# Tuning a minibinder against a death-on-curing family toxin

The starting design is a 63-residue, three-helix minibinder set against a largely helical face of its target, a bacterial death-on-curing family toxin from a type II toxin-antitoxin system. All structures and binding outcomes here are computed, and none is measured.

Target sequence: MSEIIYITNIQEVIDIHKKTIEISGGGTDGIIDIGLLESTIEHIQNDLYYPTFIEKLTHLFFAANKSHCFQDGNKRIAISLGSIFLLKNGYLEAAHRFLYKMETISYHLAAGRIEKEFLQDIIESLVYEDDYSEEIKLKLLDCISPGENNEW

Starting binder: MTREEAKEYADFMHDLLLIPGGEEAKKSFREGVADAYERNGKRKPSPPLTEEEKERLRRIRRR

Predicted starting complex, target first:
């Protein structure tokens, strides 16, 4: 049986965020409200709400990205947590693809251009396929540049 | 990739992602990642990270 390994230590998350801000040379490591992220790392463990690894990863990234737990660096911590979750569960290539690909996705998710259902499709493709499927790529273009002319 | 290559991958990513703790925590992380890789992570064979890929990842994180 495959047992999912979770990120469970909120202090570890806070420490990663602090170091991430220090390395980037900008922003403040201030905490606004850690409660949503703390609740999220617990809640994704509940198989009634998040029955698959992909659903758990999707919600973790979505909630971390939208939570505004920190004054700065919320997108970066969301990406880091997703990568760590993938690593802990043995998805090594997906973990580094997450680092490459998800900054753009995080930006558009925060802007409201990508909905959670589509985010799940994006993440599933990224984890299980070597690159986004053509269908995913075309749909991203539509979401990112509303109208007929889209460039990446 | 072999279990030993997965451990090296995990060590690199542990440093890259700024995961806290000393060498004992890092050892626990690499062993857990390698165990999980052997159980769940293989979709197709892949080589370990090249030095070019490592440097590219370092640049991404440095920003």
């Amino acid at each position: 049986m495959s047992e999912i390994i979770y990120i469970t230590n909120i202090q570890e998350v806070i420490d990663i965020h602090k170091k991430t801000i220090e390395i980037s040379g900008g922003g403040t490591d201030g905490i606004i409200d850690i409660g949503l992220l703390e609740s999220t790392i617990e809640h994704i463990q509940n198989d009634l709400y998040y029955p698959t690894f992909i659903e758990k990863l999707t919600h973790l990234f979505f909630a971390a990205n939208k939570s505004h737990c920190f004054q700065d660096g919320n997108k970066r911590i969301a990406i880091s947590l997703g990568s760590i979750f993938l690593l802990k569960n043995g998805y090594l290539e997906a973990a580094h693809r997450f680092l490459y690909k998800m900054e753009t996705i995080s930006y558009h998710l925060a802007a409201g251009r990508i909905e959670k259902e589509f985010l799940q499709d994006i993440i599933e493709s990224l984890v299980y396929e070597d690159d986004y499927s053509e269908e995913i790529k075309l749909k991203l273009l539509d979401c990112i540049s509303p109208g007929e002319n889209n460039e990446w | 990739m072999t279990r030993e290559e997965a451990k090296e991958y995990a060590d690199f990513m542990h440093d890259l992602l700024l995961i806290p703790g000393g060498e004992e925590a890092k050892k626990s992380f690499r062993e857990g990642v390698a165990d999980a890789y052997e159980r769940n992570g293989k979709r197709k064979p892949s080589p370990p990270l090249t030095e070019e890929e490592k440097e590219r990842l370092r640049r991404i994180r440095r920003r």

Binder Y9, M13, F29, V33 and Y37, from helices 1 and 2, gather around target L87 and L92. Binder L17 sits against target S80, S83, I84 and L99, and the loop after it reaches the target helix spanning E12 to I23. The binder's long second loop passes target E93, Y128 and D130, while helix 3 lies along target H96, L99 and Y100. This design is our first running best.

## 1. R61→Y

Binder R61, in helix 3, hydrogen-bonds to target S80. With R61→Y, the binder is expected to bind about as tightly, so R61 stays. The tyrosine rests on target I79 and L99 and bonds to the L99 backbone, which probably offsets the lost bond.

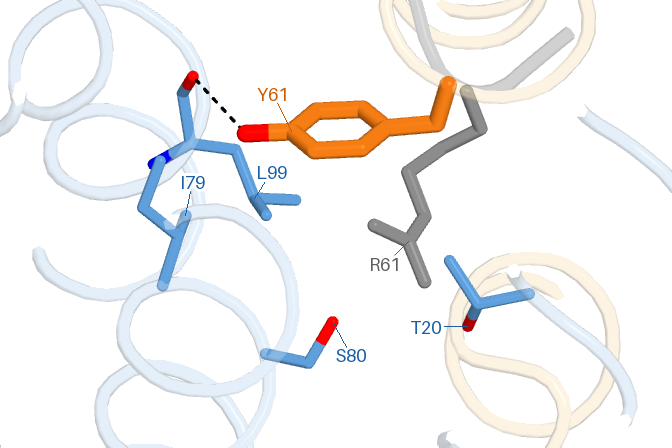
R61→Y near target T20, I79, S80 and L99, with the old side chain gray, the new one orange and target residues blue. Only one of the repeated predictions is pictured each time, with dashes for its possible hydrogen bonds; the text goes by what most predictions agree on, which may be fewer bonds.

## 2. M13→I

Binder M13, in helix 1, lies against target L87 and A95. The complex with the M13→I variant is predicted to be far weaker than the running best, with no dependable placement of the binder. Isoleucine branches close to the backbone and may not fit where flexible methionine does.

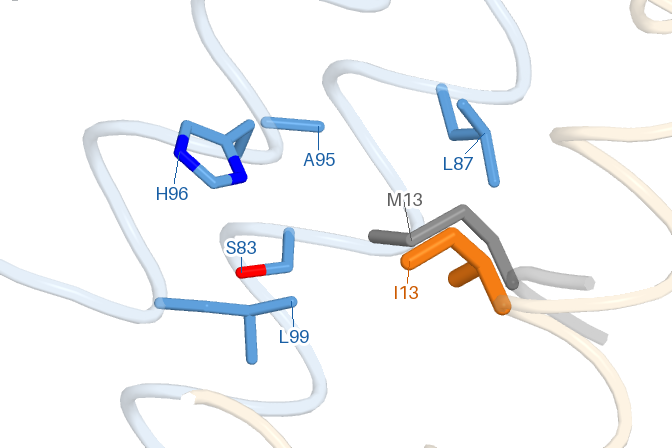
M13→I among target S83, L87, A95, H96 and L99.

## 3. L18→G/S28→A/R61→M

Binder loop residue L18 covers target K19, T20 and I23, binder S28 in helix 2 has no lasting contact, and R61 bonds to target S80. According to the prediction, these mutations make the binder no better or worse at holding the target, and they are set aside. G18 only grazes target I16 and K19, while the M61 backbone bonds to target R76. The leucine's packing seems dispensable, at least in this combination.

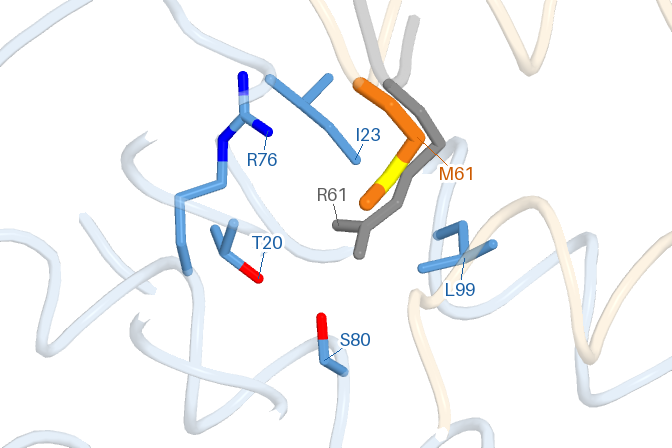
R61→M near target T20, R76, S80 and L99.

## 4. L17→Q/P20→Y/R62→T

Binder L17 ends helix 1 against target S80, S83, I84 and L99. Loop residue P20 meets target E12, D15 and I16, and R62 in helix 3 brushes target I23 and S24. The variant is predicted to be a far poorer binder than the running best, and it finds no clear pose. Burying a polar amide at 17 or replacing the compact proline could each be responsible.

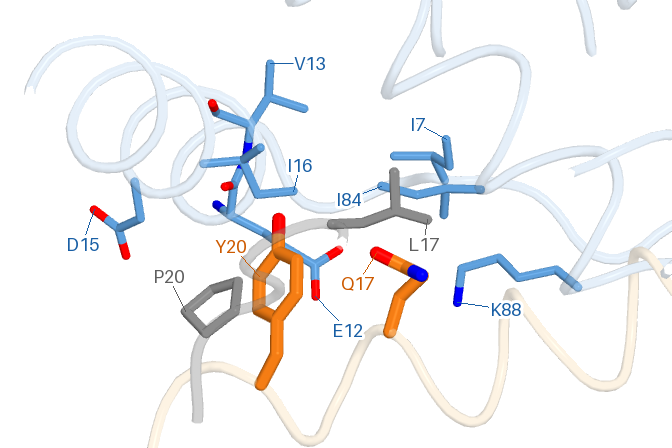
L17→Q/P20→Y laid onto the earlier pose, near target E12, D15, I16 and I84.

## 5. L18→Q/N40→Q/R43→I

Here three binder loop residues change: L18, on target K19, T20 and I23; N40, just reaching target N89 and Y91; and R43, on target Y128. Predicted binding is greatly diminished. The binder has no reliable position, so there are no contacts to tell us which mutation hurts.

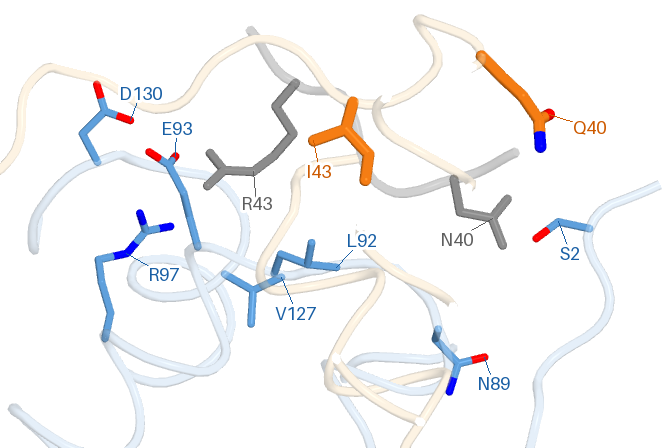
N40→Q/R43→I laid onto the earlier pose, near target N89, L92, E93 and D130.

## 6. L16→V/V33→L/S46→G

Binder L16 in helix 1 grazes target L99, V33 in helix 2 meets target L87 and L92, and loop residue S46 bonds to target E93. For this variant, computed affinity declines sharply, and the docking becomes uncertain. Valine may weaken the helix, leucine may crowd the interface, or glycine may loosen the loop.

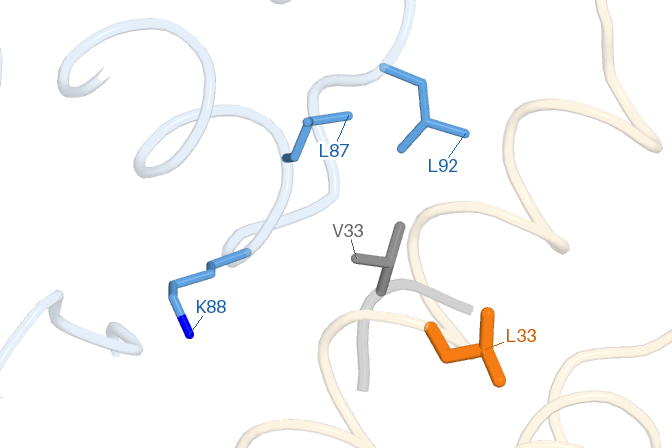
V33→L laid onto the earlier pose, beside target L87, K88 and L92.

## 7. L18→A/R56→E/R61→M

Binder L18 covers target K19, T20 and I23, while in helix 3, R56 leans on target Y100 and R61 bonds to target S80. With these mutations, the binder is expected to bind about as tightly, and the running best stands. A18 still touches target K19, E56 still meets target Y100, and the M61 backbone bonds to target R76. Again a small residue at 18 appears tolerable.

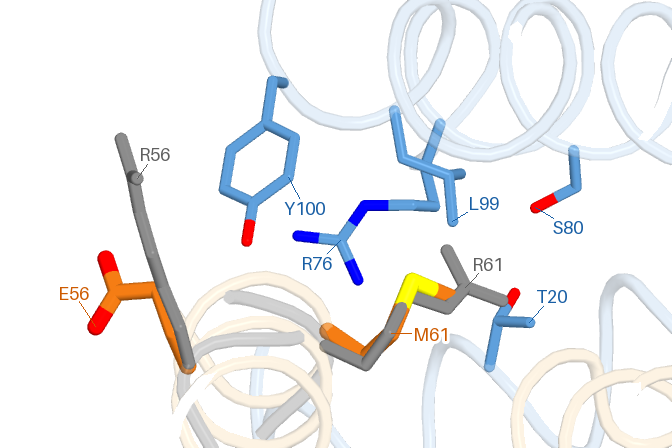
R61→M/R56→E near target R76, S80, L99 and Y100.

## 8. M13→W

Binder M13, against target L87 and A95, becomes tryptophan. The modelled complex is weaker than the running best. W13 keeps both contacts and adds target H96 and L99, but binder Y9 loses target L87 and its bond to target H96, and binder L17 loses target L99. The big ring probably gains its contacts by displacing its neighbours.

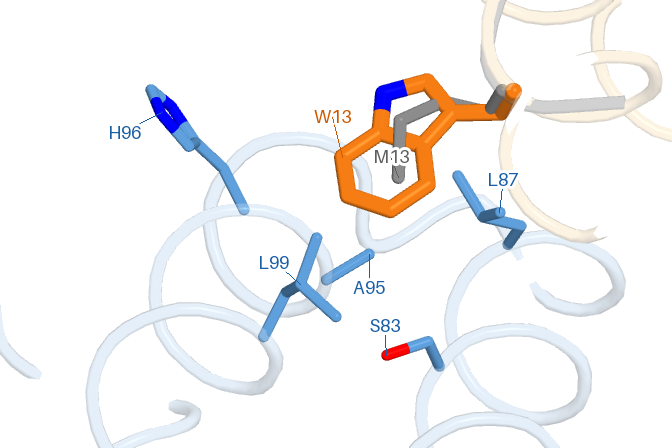
M13→W among target L87, A95, H96 and L99.

## 9. A6→M/L17→F/L18→R

In binder helix 1, A6 skims target L92 and L17 fits against target S80, S83, I84 and L99. The adjoining L18 covers target K19, T20 and I23. According to the prediction, these mutations make the binder much worse at holding the target, and no trustworthy pose emerges. Crowding by F17 is plausible, though its effect is not isolated.

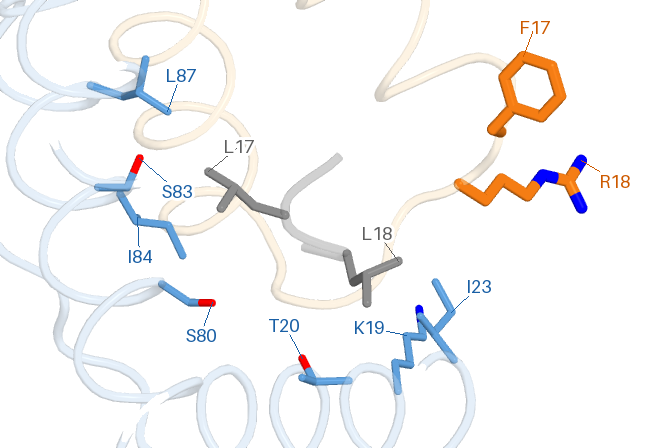
L17→F/L18→R laid onto the earlier pose, near target K19, I23, S80 and I84.

## 10. A6→V/E53→D/R56→E

Binder A6 skims target L92, and in helix 3, E53 grazes target Y100 while R56 rests on it. The variant is predicted to be a better binder and becomes the running best. V6 now sits firmly against target L92, D53 meets target H96, and E56 stays on target Y100. Binder M13 also trades target A95 for L99. Added hydrophobic packing and a better-placed short acid may both help, but the credit cannot be divided.

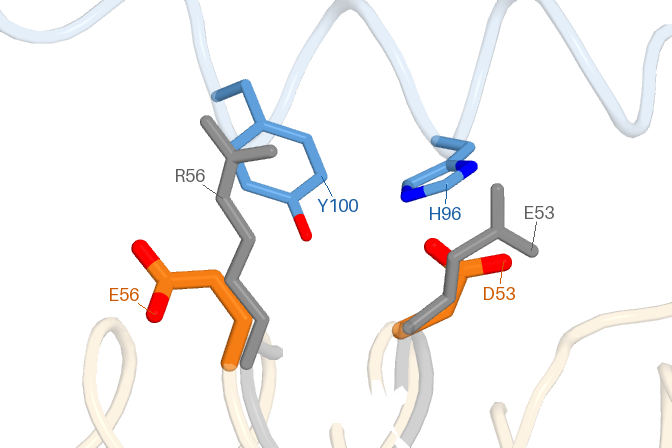
R56→E/E53→D beside target H96 and Y100.

## 11. G41→R/L57→Y/R62→K

Here the binder changes at loop residue G41, grazing target G90, and in helix 3 at L57, on target H96, L99 and Y100, and R62, brushing target I23 and S24. Predicted binding is diminished. R41 and K62 make no lasting contact, and Y57 bonds to target H96 but leaves L99 and Y100. That may be a poor trade, although the other mutations could contribute.

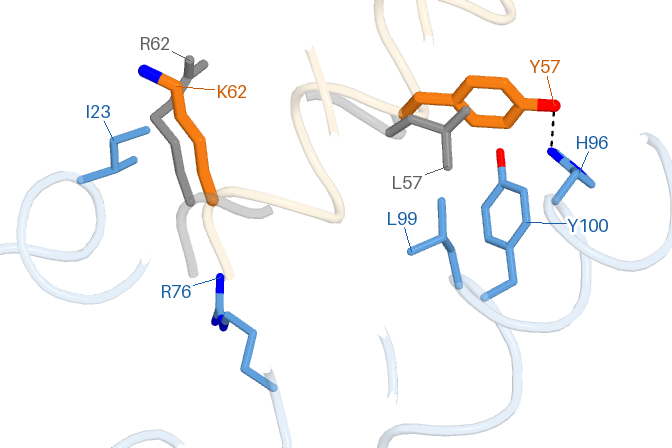
L57→Y/R62→K near target I23, H96, L99 and Y100.

## 12. S46→A

In the running best, binder loop residue S46 only brushes target E93. For the S46→A variant, computed affinity improves, and the mutation is carried forward. A46 settles on target L92, and binder V33 regains target L87. A methyl group probably suits this hydrophobic edge better than an underused hydroxyl.

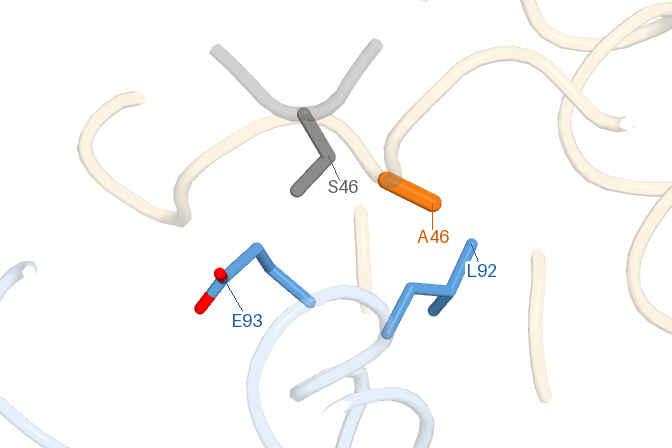
S46→A beside target L92 and E93.

## 13. K44→I

Binder loop residue K44 forms salt bridges with target E93 and D130 and bonds to the target E129 backbone, though it lies near the positive target R97. With K44→I, the binder is expected to bind less tightly. I44 lies against target Y91 and Y128, which apparently does not repay the lost charge pairing.

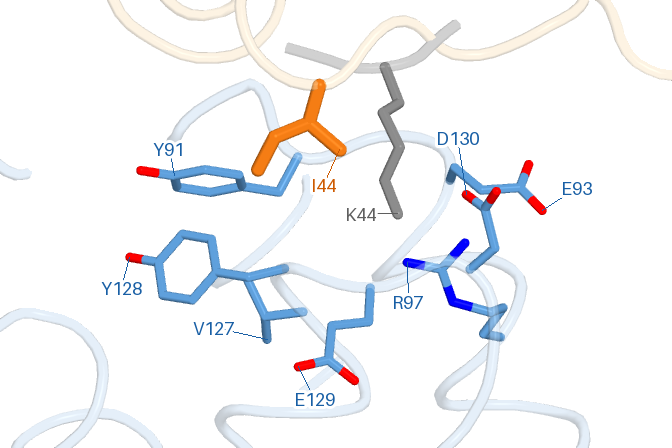
K44→I near target Y91, E93, R97, Y128 and D130.

## 14. S28→E

Binder S28, in helix 2, has no persistent contact with the target. The complex with the S28→E variant is predicted to be tighter, making it the running best. E28 also stays clear of the target, so the contacts do not explain the gain.

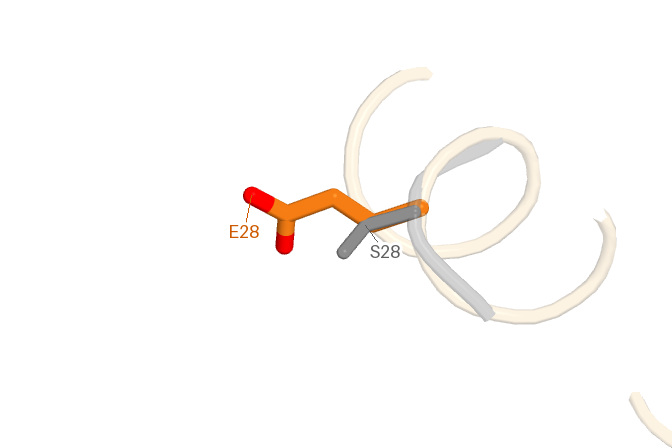
S28→E, with no target residue close enough to draw.

## 15. A46→Q

Binder A46 rests on target L92. According to the prediction, A46→Q makes the binder far worse at holding the target. Q46 keeps that contact and bonds to the target E93 backbone, but binder N40 loses its bond to target G90 and binder K42 leaves target Y128. The longer side chain seems to unseat the loop.

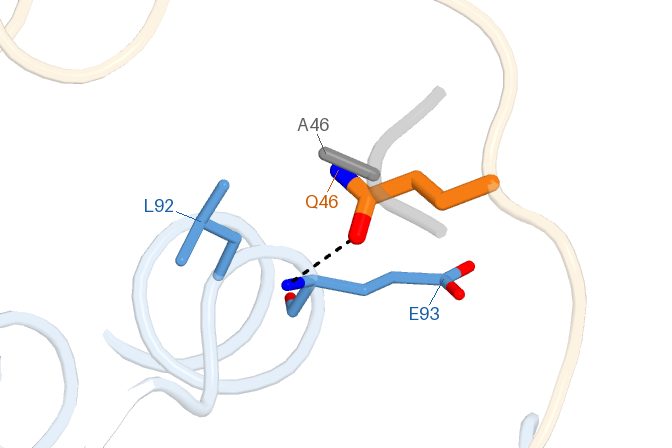
A46→Q beside target L92 and E93.

## 16. L18→E/K42→R/L57→Y

Binder L18 covers target K19, T20 and I23, loop residue K42 lies on target Y128, and L57 meets target L99 and Y100. The variant is predicted to be a much poorer binder than the running best. E18 keeps target K19 and I23, and Y57 keeps its partners while bonding to target H96. However, R42 disengages, and binder N40 and K44 lose bonds to the target backbone. A loosened loop is one possible cause.

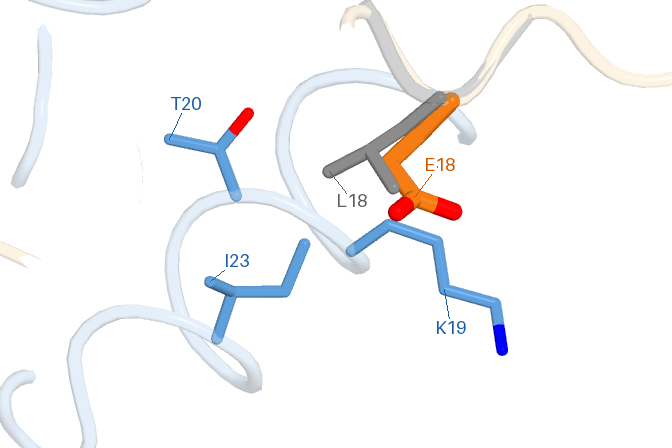
L18→E beside target K19, T20 and I23.

## 17. D53→Q

Here glutamine replaces binder D53, which by now hydrogen-bonds to target H96 and Y100. Predicted binding is greatly diminished. Q53 makes neither bond and merely grazes target Y100, as the original glutamate did, suggesting that aspartate's shorter reach matters.

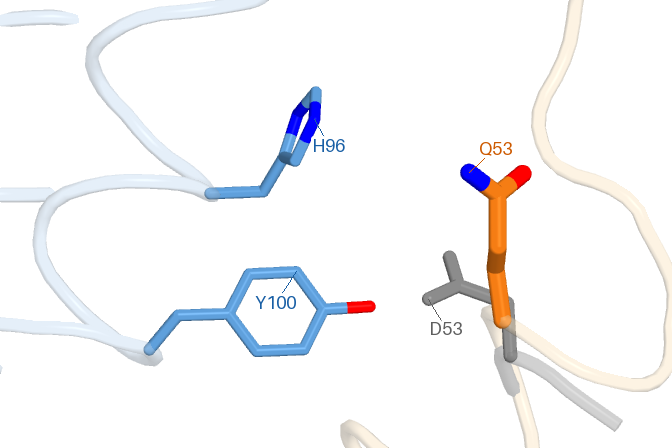
D53→Q beside target H96 and Y100.

## 18. E56→Y

Binder E56 leans on target Y100. For the E56→Y variant, computed affinity declines steeply. The pose shifts, Y56 has no stable partner, and binder N40 and K42 lose contacts. Since arginine and glutamate both fit here, the rigid ring is a likelier cause than the loss of charge.

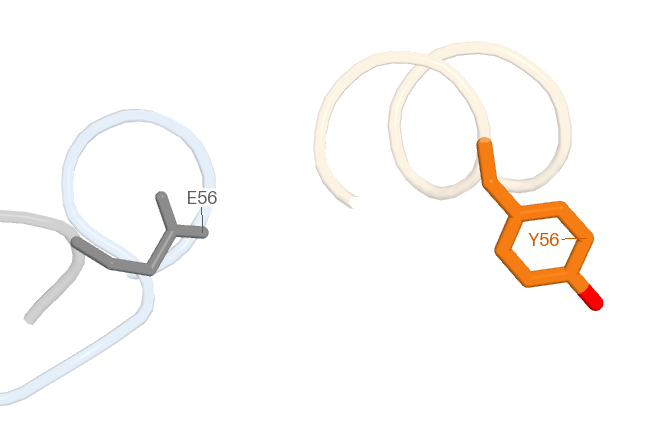
E56→Y with the old binder laid onto the new pose and no target residue close enough to draw.

## 19. R61→K

Binder R61 now hydrogen-bonds to target T20 and S80. With R61→K, the binder is expected to bind less tightly. K61 keeps only the bond to target T20. Losing target S80 may matter, but cannot be the whole story, since tyrosine and methionine were tolerated without that bond in the starting design.

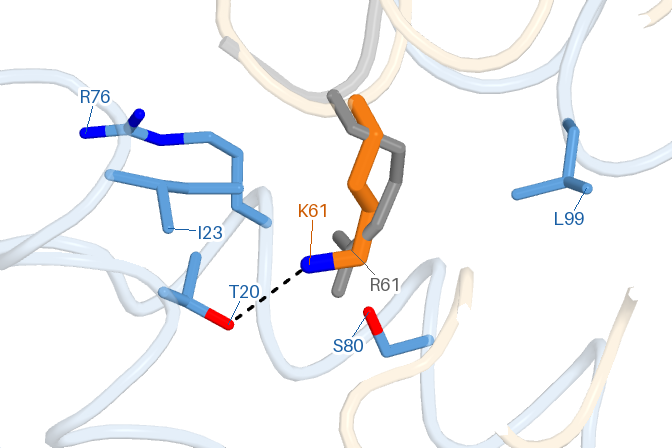
R61→K near target T20, I23, R76 and S80.

## What the predictions favor

The overall best is candidate 14, carrying A6→V/S28→E/S46→A/E53→D/R56→E. It is predicted to bind far better than the start, with a well-defined interface.

Final binder: MTREEVKEYADFMHDLLLIPGGEEAKKEFREGVADAYERNGKRKPAPPLTEEDKEELRRIRRR

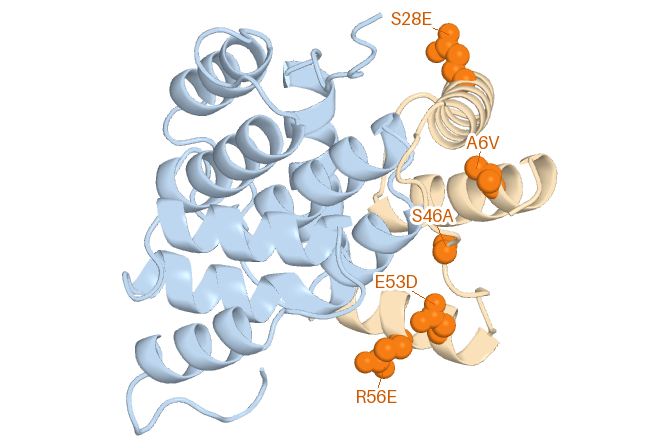
The final complex, with the target pale blue, the binder pale orange and side chains that differ from the start as orange spheres.

The predictions favor a closely fitted hydrophobic surface over target I84, L87, L92 and L99, supplied by binder V6, Y9, M13, L17, F29, V33 and Y37. At binder position 13, flexible methionine does better than branched isoleucine or bulky tryptophan. Leucines at 17 and 57 look worth keeping, although they are only ever changed alongside other residues.

In the binder's long loop, the models favor a small nonpolar residue at 46 against target L92 and a lysine at 44 near target E93 and D130. On binder helix 3, they favor a short acid at 53 to bond with target H96 and Y100, and a flexible side chain at 56. Glutamate is preferred to serine at binder position 28 despite making no contact. Binder position 18 tolerates small residues in the combinations tried, and 61 accepts some substitutions, though none beats arginine.

The changes to avoid are bulky rings at binder positions 13 and 56, glutamine at 46 or 53, and a hydrophobic replacement for K44. A side chain that gains contacts of its own can still lower predicted affinity when its neighbours lose theirs.